# Designing a minibinder against the DUF6457 domain-containing protein

## The target and its site

The target is the DUF6457 domain-containing protein from Actinomycetes, a small, mostly helical protein; the sequence used may be one domain of a longer chain. "DUF" marks a domain of unknown function.

Target sequence: MHVLNEWTALACKELGIDPAQVDRDKILDLTKEVAHNVARPAAPLTAYLLGLAQGAGTASEDAVARLVELAQKWERTSEKAD

The site is built mainly from helices. One part is largely nonpolar, with the target's Val3, Leu4, Trp7, Leu10, Ala11 and Leu15. Another holds Ala47, Leu50, Gly51, Gln54, Gly55 and Ala56, with Ile17 and Val22 contributed by loops. Charge comes from Glu6, Glu14, Asp29, Lys32 and Arg40. A binder therefore meets greasy surface, small residues that allow close approach, and scattered charges.

The binder is a 91-residue minibinder with three helices, rich in acidic residues.

Starting design: MEEEEDDEFWDNLDPEDLIDFGLALVAHLVGYFLNNNGAADDDDDDDDGDDEAAAARAERIRRFAEAIARLVELLMKMIENYRKAKDDDDE

Predicted complex (target, then binder):
């Protein structure tokens, strides 16, 4: 059993969140994209912001794809300076 | 046979990556919880001494704070156990 799977289930139970509402794979993918393309500390911040948007019901899967694209654009802009 | 799989990614995580992913999951759940009921955290339109609604919101906030503390403690335990296993392998 994966450590992060156990962690997610426990956290959802403690917070009263239905684990079916949590797309762990997309969150981890976003985390990898931001950490790699922007900066490692930005990854948890971005995940937090995604949670805010999803909790408000204003953006869901589209928000993930937009944030991934933004992180990728961020890397291209930074590499272009070099 | 030479292809790597997602299970190998999770099995080979560095402790710093585990911290990053665990923190990101906690941060996401915190944001989801805080804003999922943010619309309910607006003005009281009912001035009939609606203490039960306020008490329910306060209880939910208190449970949230307790859950965050427990999650941070559990994350620290998992990271510590992971670091111990890695240090033992170096000997």
């Amino acid at each position: 059993m994966h450590v992060l799977n156990e962690w997610t289930a426990l956290a959802c139970k403690e917070l009263g969140i239905d684990p079916a509402q949590v797309d762990r794979d997309k969150i981890l993918d976003l985390t990898k994209e931001v950490a790699h393309n922007v900066a490692r500390p930005a990854a948890p911040l971005t995940a937090y912001l995604l949670g805010l948007a999803q909790g408000a019901g204003t953006a869901s899967e589209d928000a993930v794809a937009r944030l991934v694209e933004l992180a990728q654009k961020w890397e291209r802009t930074s590499e272009k300076a070099d | 046979m030479e292809e790597e799989e997602d299970d190998e990614f999770w099995d080979n995580l560095d402790p710093e990556d585990l911290i990053d992913f665990g923190l990101a999951l906690v941060a996401h759940l915190v944001g989801y919880f805080l804003n999922n009921n943010g619309a309910a955290d607006d003005d009281d339109d009912d001035d009939d001494g609606d203490d039960e609604a306020a008490a329910a919101r306060a209880e939910r906030i208190r449970r949230f704070a307790e859950a965050i503390a427990r999650l941070v403690e559990l994350l620290m335990k998992m990271i510590e156990n992971y670091r111990k296993a890695k240090d033992d392998d170096d000997e």

The structures and binding effects described here are all computed rather than measured, and only experiments could confirm them. For the starting design, the prediction did not settle on a reliable placement against the target, so its contacts cannot be described.

## Step 1: H28Y and D42R

Both mutations lay on binder helix 2. Together they were predicted to improve binding, and they became the running best. Tyr28 now rested among the target's Val22, Ile27, Ala47, Leu50, Gly51 and Gln54, with a hydrogen bond to Gln54. Arg42 had no lasting contact with the target. Tyrosine plausibly suits this spot because its ring can cover nonpolar surface while its hydroxyl meets a polar neighbor. With no reliable earlier placement to compare, and two mutations made together, the gain cannot be assigned to either.

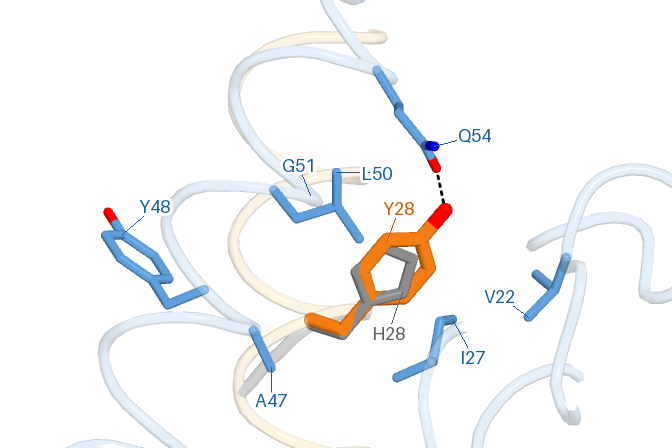
Close-up of H28Y, with the old side chain gray, the new one orange and the target's residues blue, including Val22, Ile27, Leu50 and Gln54. The close-ups each come from a single predicted structure, whose polar contacts are dashed; the description keeps to bonds found in a majority of the models.

## Step 2: F9Y and V26I

F9Y was on binder helix 1 and V26I on helix 2. The pair was predicted to be neutral, and the running best stayed as it was. Phe9 had lain against the target's Lys32; Tyr9 only grazed it. Residue 26 touched the target's Trp7 both before and after, which fits a swap between two similar aliphatic side chains. The binder's Leu25 also lost its contact with the target's Leu28.

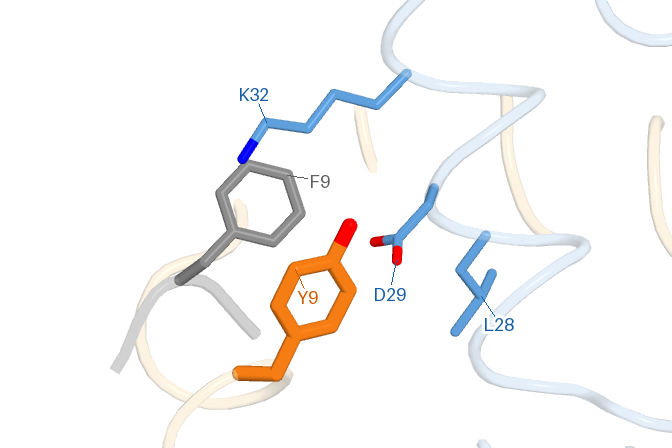
Close-up of F9Y, with the old binder laid onto the new pose, near the target's Leu28, Asp29 and Lys32.

## Step 3: E16Q, L23A and L71K

The first two mutations were on helix 2 and the third on helix 3. The set was predicted to impair binding and was dropped. In the running best, the backbone of Glu16 hydrogen-bonded to the target's Arg40, Leu23 made slight contact with Pro44, and Leu71 sat against Trp7, Ala11, Glu14 and Leu15. With the mutations, no dependable placement was predicted, so there are no new contacts to compare. A charged lysine probably fits poorly in the mostly nonpolar surroundings of residue 71, but the three effects were not separated.

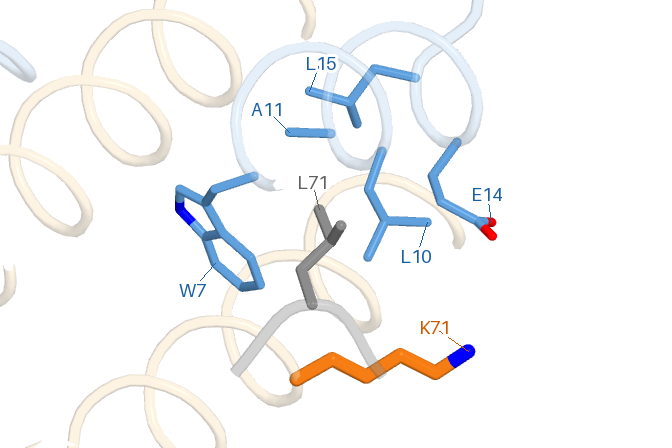
Close-up of L71K, with the target's Trp7, Leu10, Ala11, Glu14 and Leu15.

## Step 4: E16K and L29R

Both mutations were on helix 2. They were predicted to be deleterious together, and the running best was kept. Glu16 had offered its backbone hydrogen bond to the target's Arg40, while Leu29 was buried against Ala11, Cys12 and Ile17. The mutated binder again had no trustworthy predicted placement. Putting a charged arginine where leucine met nonpolar residues is a likely problem, though this step alone could not clear E16K.

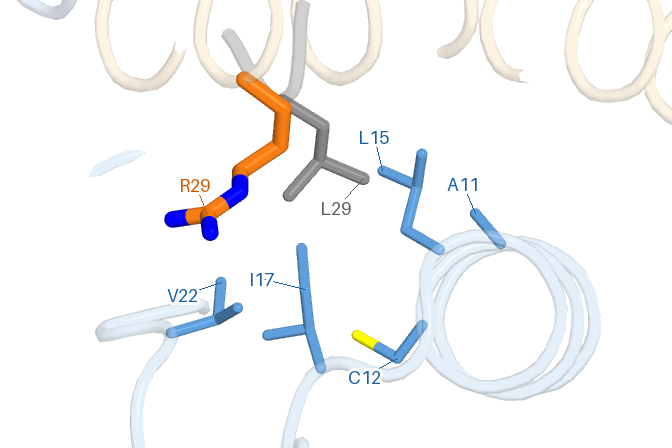
Close-up of L29R, with the target's Ala11, Cys12, Leu15, Ile17 and Val22.

## Step 5: F9Y, F21Y and N35G

F9Y returned, now with F21Y and N35G on helix 2. The trio was predicted to improve binding and became the running best. Tyr9 rested on the target's Lys32 and His36 and hydrogen-bonded to His36, where Phe9 had met only Lys32. Tyr21 kept the contacts of Phe21 with Leu4, Leu28, Thr31 and Lys32.

Asn35 had used its side chain to hydrogen-bond to the backbone of Leu52, and had also lain against Gly55 and Ala56. Gly35 gave up that bond and touched all three only lightly. The binder's Trp10 gained contact with Lys32. The added hydroxyl of Tyr9 may have helped by meeting a polar histidine, but the share of each mutation is unknown.

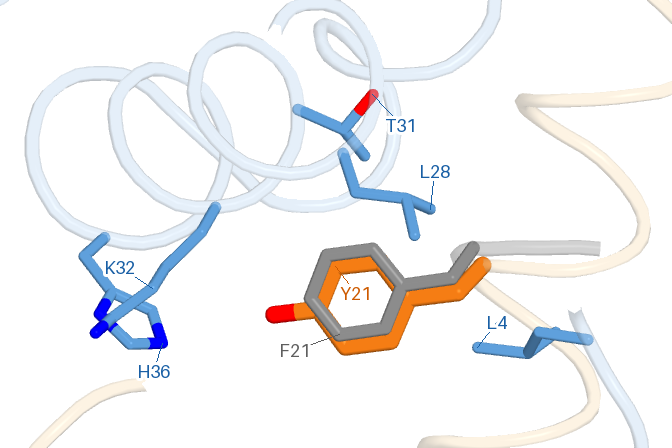
Close-up of F21Y, with the target's Leu4, Leu28, Thr31, Lys32 and His36.

## Step 6: A27E, N36K and L74R

Two mutations were on helix 2 and L74R was on helix 3. The combination was predicted to be neutral and was not carried forward. Glu27 stayed against the target's Pro44 and Tyr48, as Ala27 had. Lys36 kept touching Gly55 but lost the hydrogen bond from the Asn36 side chain to that residue's backbone. Arg74 kept Leu10 and lost Trp7. Long side chains can stay in contact even when they carry charge, which may be why so little changed overall.

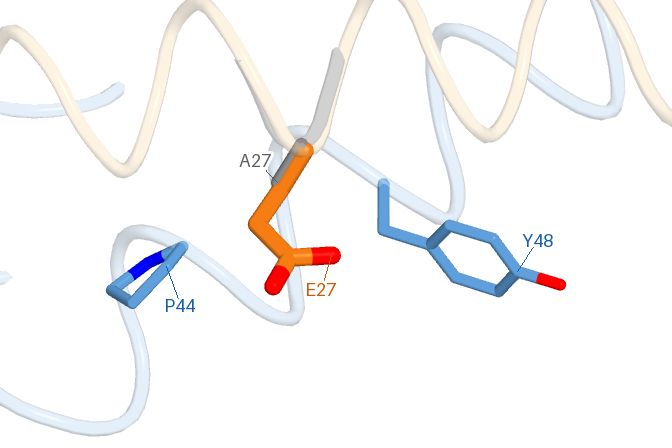
Close-up of A27E, with the target's Pro44 and Tyr48.

## Step 7: L18V and V30T

Both mutations were on helix 2. Their predicted effect was neutral, so the running best did not change. Leu18 had covered the target's Val3 and Leu4; the shorter Val18 made only slight contact with Leu4. Val30 had brushed Tyr48, and Thr30 brushed both Leu15 and Tyr48. The binder's Asp6 also no longer sat close to the like-charged Asp29. Relief of that repulsion may have offset the smaller contact at residue 18.

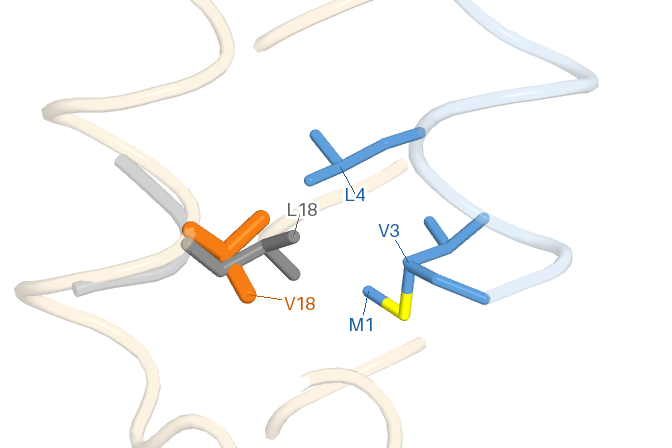
Close-up of L18V, with the target's Met1, Val3 and Leu4.

## Step 8: A27M and Y32L

These helix 2 mutations were predicted to be neutral together, and neither was kept. Met27 held the same neighbors as Ala27, the target's Pro44 and Tyr48. Leu32 kept Ile17, Gly51 and Gln54 but lost Gly55. The backbone-to-backbone hydrogen bond between residue 32 and Gly51 survived, as it does not depend on the side chain's chemistry. Elsewhere, the binder's Leu23 gained contact with Pro44, and Arg70 with Glu14.

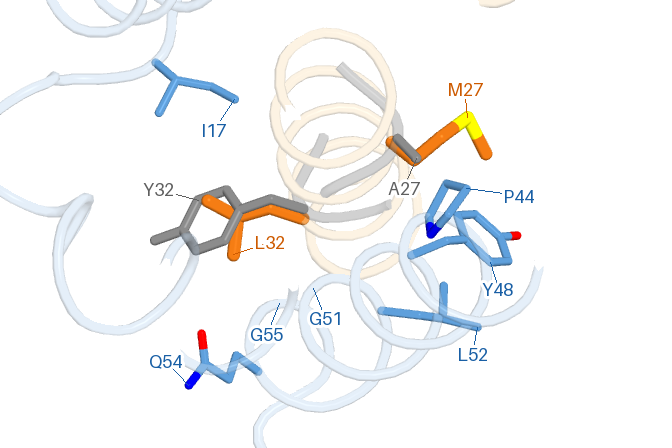
Close-up of Y32L and A27M, with the target's Ile17, Pro44, Tyr48, Gly51 and Gln54.

## Step 9: V26I, Y32L and E91S

Two mutations were on helix 2; E91S was in the loop at the binder's end. The set was predicted to be neutral, leaving the running best in place. Ile26 still met the target's Trp7, and Leu32 again lost only Gly55 while keeping its backbone bond to Gly51. Residue 91 had no lasting contact in either form.

The binder's Asp6 lost its salt bridge with Lys32 along with its unfavorable closeness to Asp29, and Leu18 lost Val3. Gains and losses of charge contacts at Asp6 may have roughly cancelled.

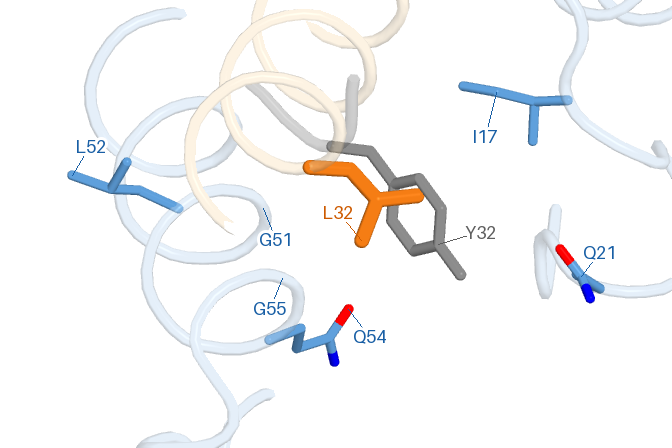
Close-up of Y32L, with the target's Ile17, Gln21, Gly51, Gln54 and Gly55.

## Step 10: Y28E and Y82N

Y28E was on helix 2 and Y82N on helix 3. The pair was predicted to impair binding and was rejected. Tyr28 had filled the space among the target's Val22, Ile27, Ala47, Leu50, Gly51 and Gln54, and bonded to Gln54. Tyr82 had no lasting contact to lose. The new binder had no reliable predicted placement. Glutamate brings charge and no ring to a largely nonpolar spot, a plausible reason for the loss, although Y82N was present too.

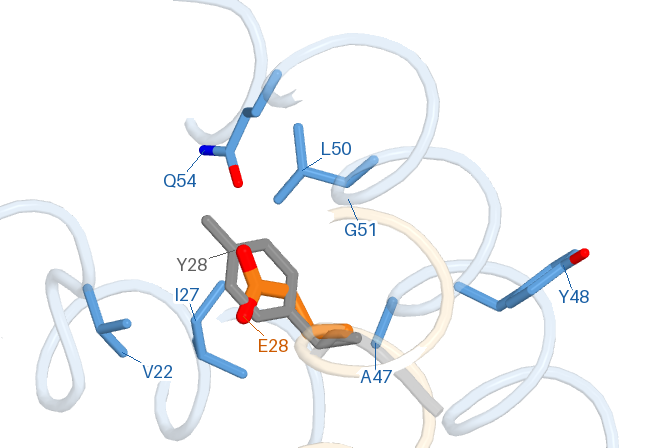
Close-up of Y28E, with the target's Val22, Ile27, Ala47, Leu50 and Gln54.

## Step 11: Y32N, G35Y and L74W

The first two mutations were on helix 2, the last on helix 3. Together they were predicted to be deleterious, and the running best remained. Asn32 kept only Gly51 of Tyr32's four target neighbors and lost the backbone-to-backbone hydrogen bond. Tyr35 lay more firmly against Gly55 and Ala56 but no longer reached Leu52. Trp74 kept both Trp7 and Leu10. Asparagine is small and polar, so it probably covers this surface poorly; whether G35Y or L74W also did harm is unresolved.

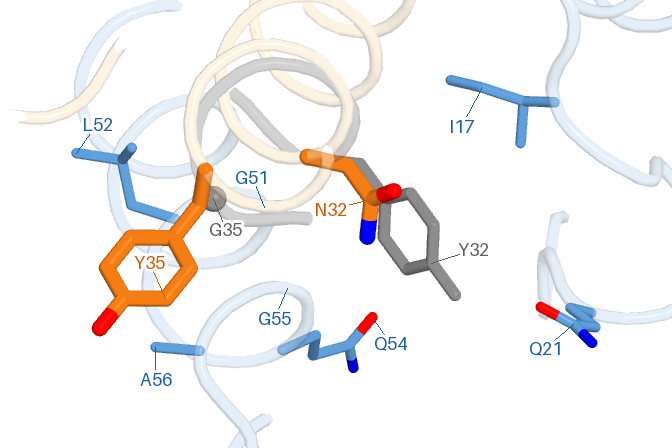
Close-up of Y32N and G35Y, with the target's Ile17, Gly51, Leu52, Gly55 and Ala56.

## Step 12: E16K, L34D and F64L

E16K and L34D were on helix 2, F64L on helix 3. The set was predicted to be neutral and was left out. Glu16 had only slight contact with the target's Arg40 by this stage, and Lys16 had none that lasted. Leu34 had rested on Tyr48; Asp34 hydrogen-bonded to Tyr48 and touched Leu52. Leu64 lost the contact Phe64 had made with Leu15.

The binder's Ala39 gained Ala56, while Tyr21 lost Leu4. The new polar bond may have made up for lost nonpolar contact.

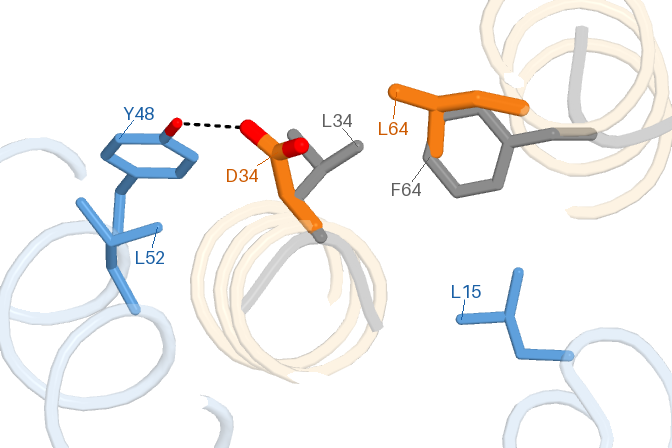
Close-up of L34D and F64L, with the target's Leu15, Tyr48 and Leu52.

## Step 13: M1S and M76P

M1S was in the loop at the binder's start, M76P on helix 3. The two were predicted to be beneficial and became the running best. Neither residue had lasting contact with the target before or after. The new contacts came from neighbors on helix 3: Met78 reached the target's Glu6, while Ile79 and Tyr82 reached Val3. These extra contacts may account for the gain, but they do not show which mutation produced them.

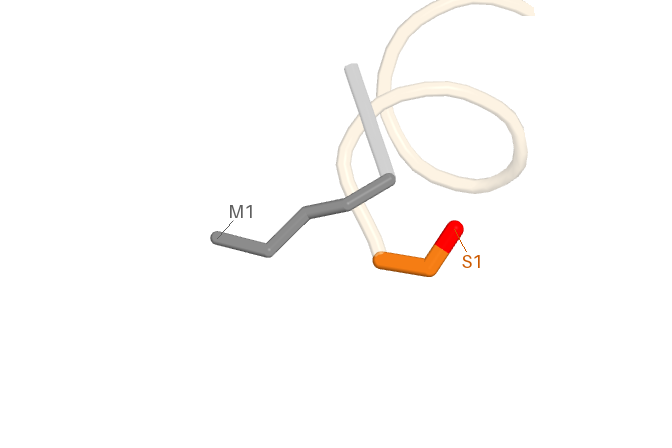
Close-up of M1S, with no target residue close enough to be drawn.

## Step 14: Y32H and N36Q

Both mutations were on helix 2. They were predicted to be neutral, and the running best was retained. His32 kept Gly51, Gln54 and Gly55 on the target, as well as the backbone bond to Gly51, but lost Ile17. Gln36 still touched Gly55 yet lost two hydrogen bonds to it, one between backbones and one from the Asn36 side chain to the target's backbone. Histidine is also aromatic, which may help explain why it could stand in for tyrosine. The lost bonds at residue 36 had no visible predicted cost.

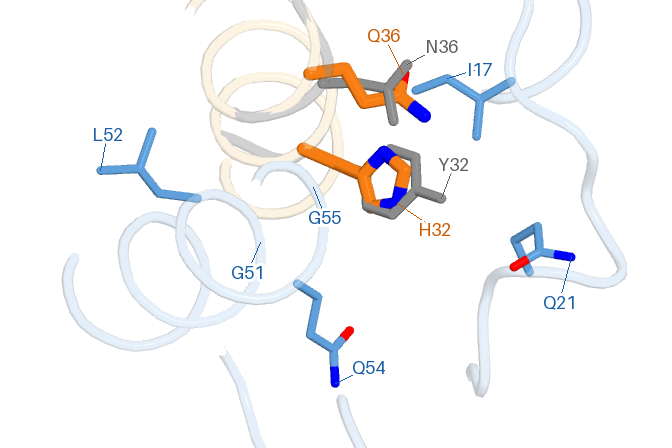
Close-up of Y32H and N36Q, with the target's Ile17, Gly51, Gln54 and Gly55.

## Step 15: G31I and Y82L

G31I was on helix 2 and Y82L on helix 3. The pair was predicted to be strongly deleterious and was discarded. Gly31 had passed close to the target's Tyr48, Gly51 and Leu52 with only light contact, and Tyr82 had rested on Val3. Afterwards, no dependable placement was predicted. Isoleucine is far bulkier than glycine and may not fit so near the target, but the contribution of Y82L was not tested separately.

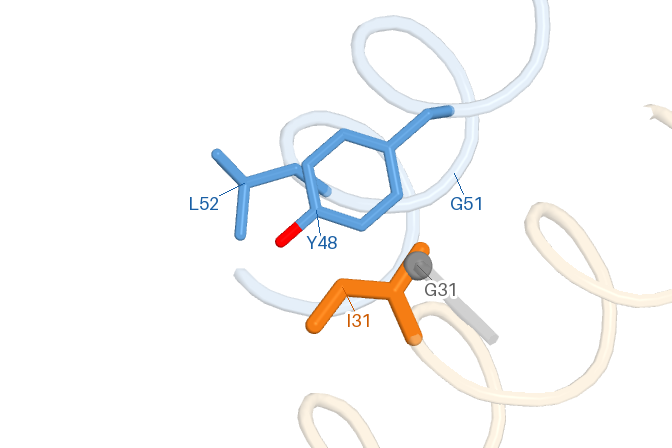
Close-up of G31I, with the target's Tyr48, Gly51 and Leu52.

## Step 16: E2P and L25I

E2P was in the starting loop, L25I on helix 2. Together they were predicted to improve binding, giving a new running best. Residue 2 had no lasting contact in either form. Ile25 kept the contacts of Leu25 with the target's Trp7, Ile27 and Leu28, and added Thr8. The two side chains are equally nonpolar and similar in size, so a slightly better fit is a reasonable guess, with any effect of E2P unseen in the contacts.

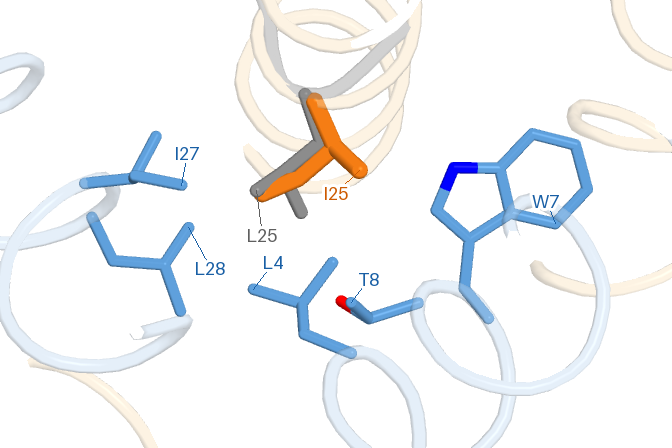
Close-up of L25I, with the target's Leu4, Trp7, Thr8, Ile27 and Leu28.

## Step 17: E3S, N37E and D43R

E3S was in the starting loop; N37E and D43R were on helix 2. The trio was predicted to be beneficial and became the running best. None of the three residues had lasting contact with the target, before or after. The contacts therefore do not explain the gain, nor do they show which mutation mattered.

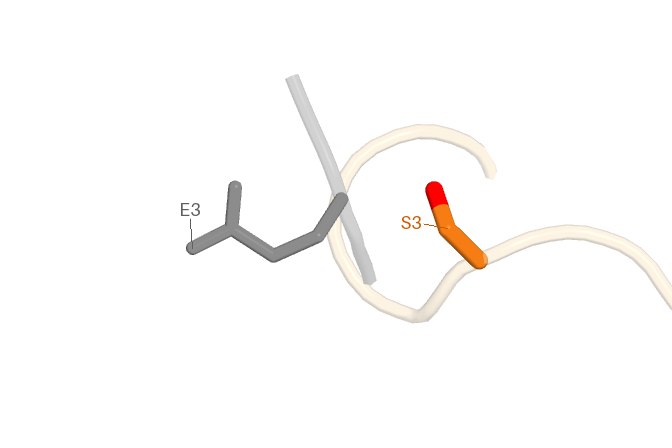
Close-up of E3S, with the old binder laid onto the new pose and no target residue close enough to be drawn.

## Step 18: Y32L and E66R

Y32L was on helix 2, E66R on helix 3. The pair was predicted to be neutral and was not adopted. Leu32 once more lost Gly55 but kept Ile17, Gly51, Gln54 and the backbone bond to Gly51. Residue 66 made no lasting contact as either glutamate or arginine.

The binder's Trp10 gained the target's Met1 but lost its backbone hydrogen bond to His2, and Asn36 lost its side-chain bond to the backbone of Gly55. Leucine's nonpolar bulk probably replaces most of what the tyrosine ring covers.

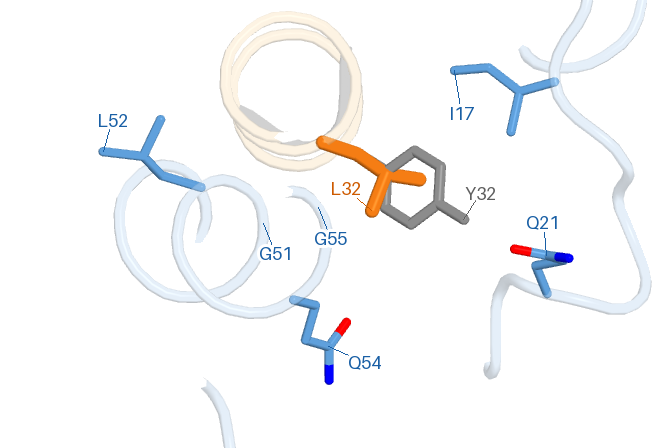
Close-up of Y32L, with the target's Ile17, Gly51, Gln54 and Gly55.

## The overall best design

The best design was the one reached with E3S, N37E and D43R, carrying every mutation kept before them. It was predicted to be far better than the starting design, with a confidently modelled interface.

Final design: SPSEEDDEYWDNLDPEDLIDYGLAIVAYLVGYFLGNEGAADRRDDDDDGDDEAAAARAERIRRFAEAIARLVELLPKMIENYRKAKDDDDE

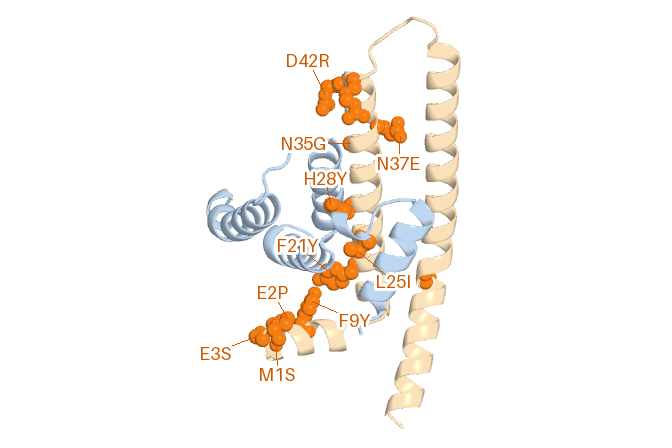
The whole final complex, with the target pale blue, the binder pale orange and the side chains that differ from the start as orange spheres.

## What this target wants from a binder

The predictions favor a binder whose helix 2 carries most of the interface, supported by helix 3. At residue 28 they favor tyrosine, among the target's Val22, Ile27, Leu50 and Gln54; the step that introduced it was favorable and the one that replaced it with glutamate was not, though each had a second mutation.

Residues 29 and 71 appear to need nonpolar side chains. The case against arginine at 29 is the stronger one, because its partner E16K was later neutral in another combination. Lysine at 71 was only tried alongside two other changes. Isoleucine at 25 and valine or isoleucine at 26 suit the nonpolar surface around the target's Trp7.

Residue 32 is forgiving: tyrosine, leucine and histidine looked about equal in the combinations tried, while asparagine appeared only in an unfavorable set. Glycine is the safer choice at 31, close to the target's Gly51, and also at 35, although neither position was tested alone. Tyrosines at 9 and 21 belong to a favorable set, but F9Y was neutral when paired with V26I, so it is not a dependable gain by itself.

Residues 18, 27, 30, 34 and 36 tolerated the changes tried. In the final model, the binder's Asp6 pairs with the target's Lys32, Asp17 and Asp20 with Arg40, and Arg70 with Glu14. Matching these charges is sensible, but none of those four binder residues was mutated, so their value is untested.

The main things to avoid are charge in the nonpolar center and bulk where the helices run close. Residues away from the interface also deserve attention, since some predicted gains came with mutations that never touched the target.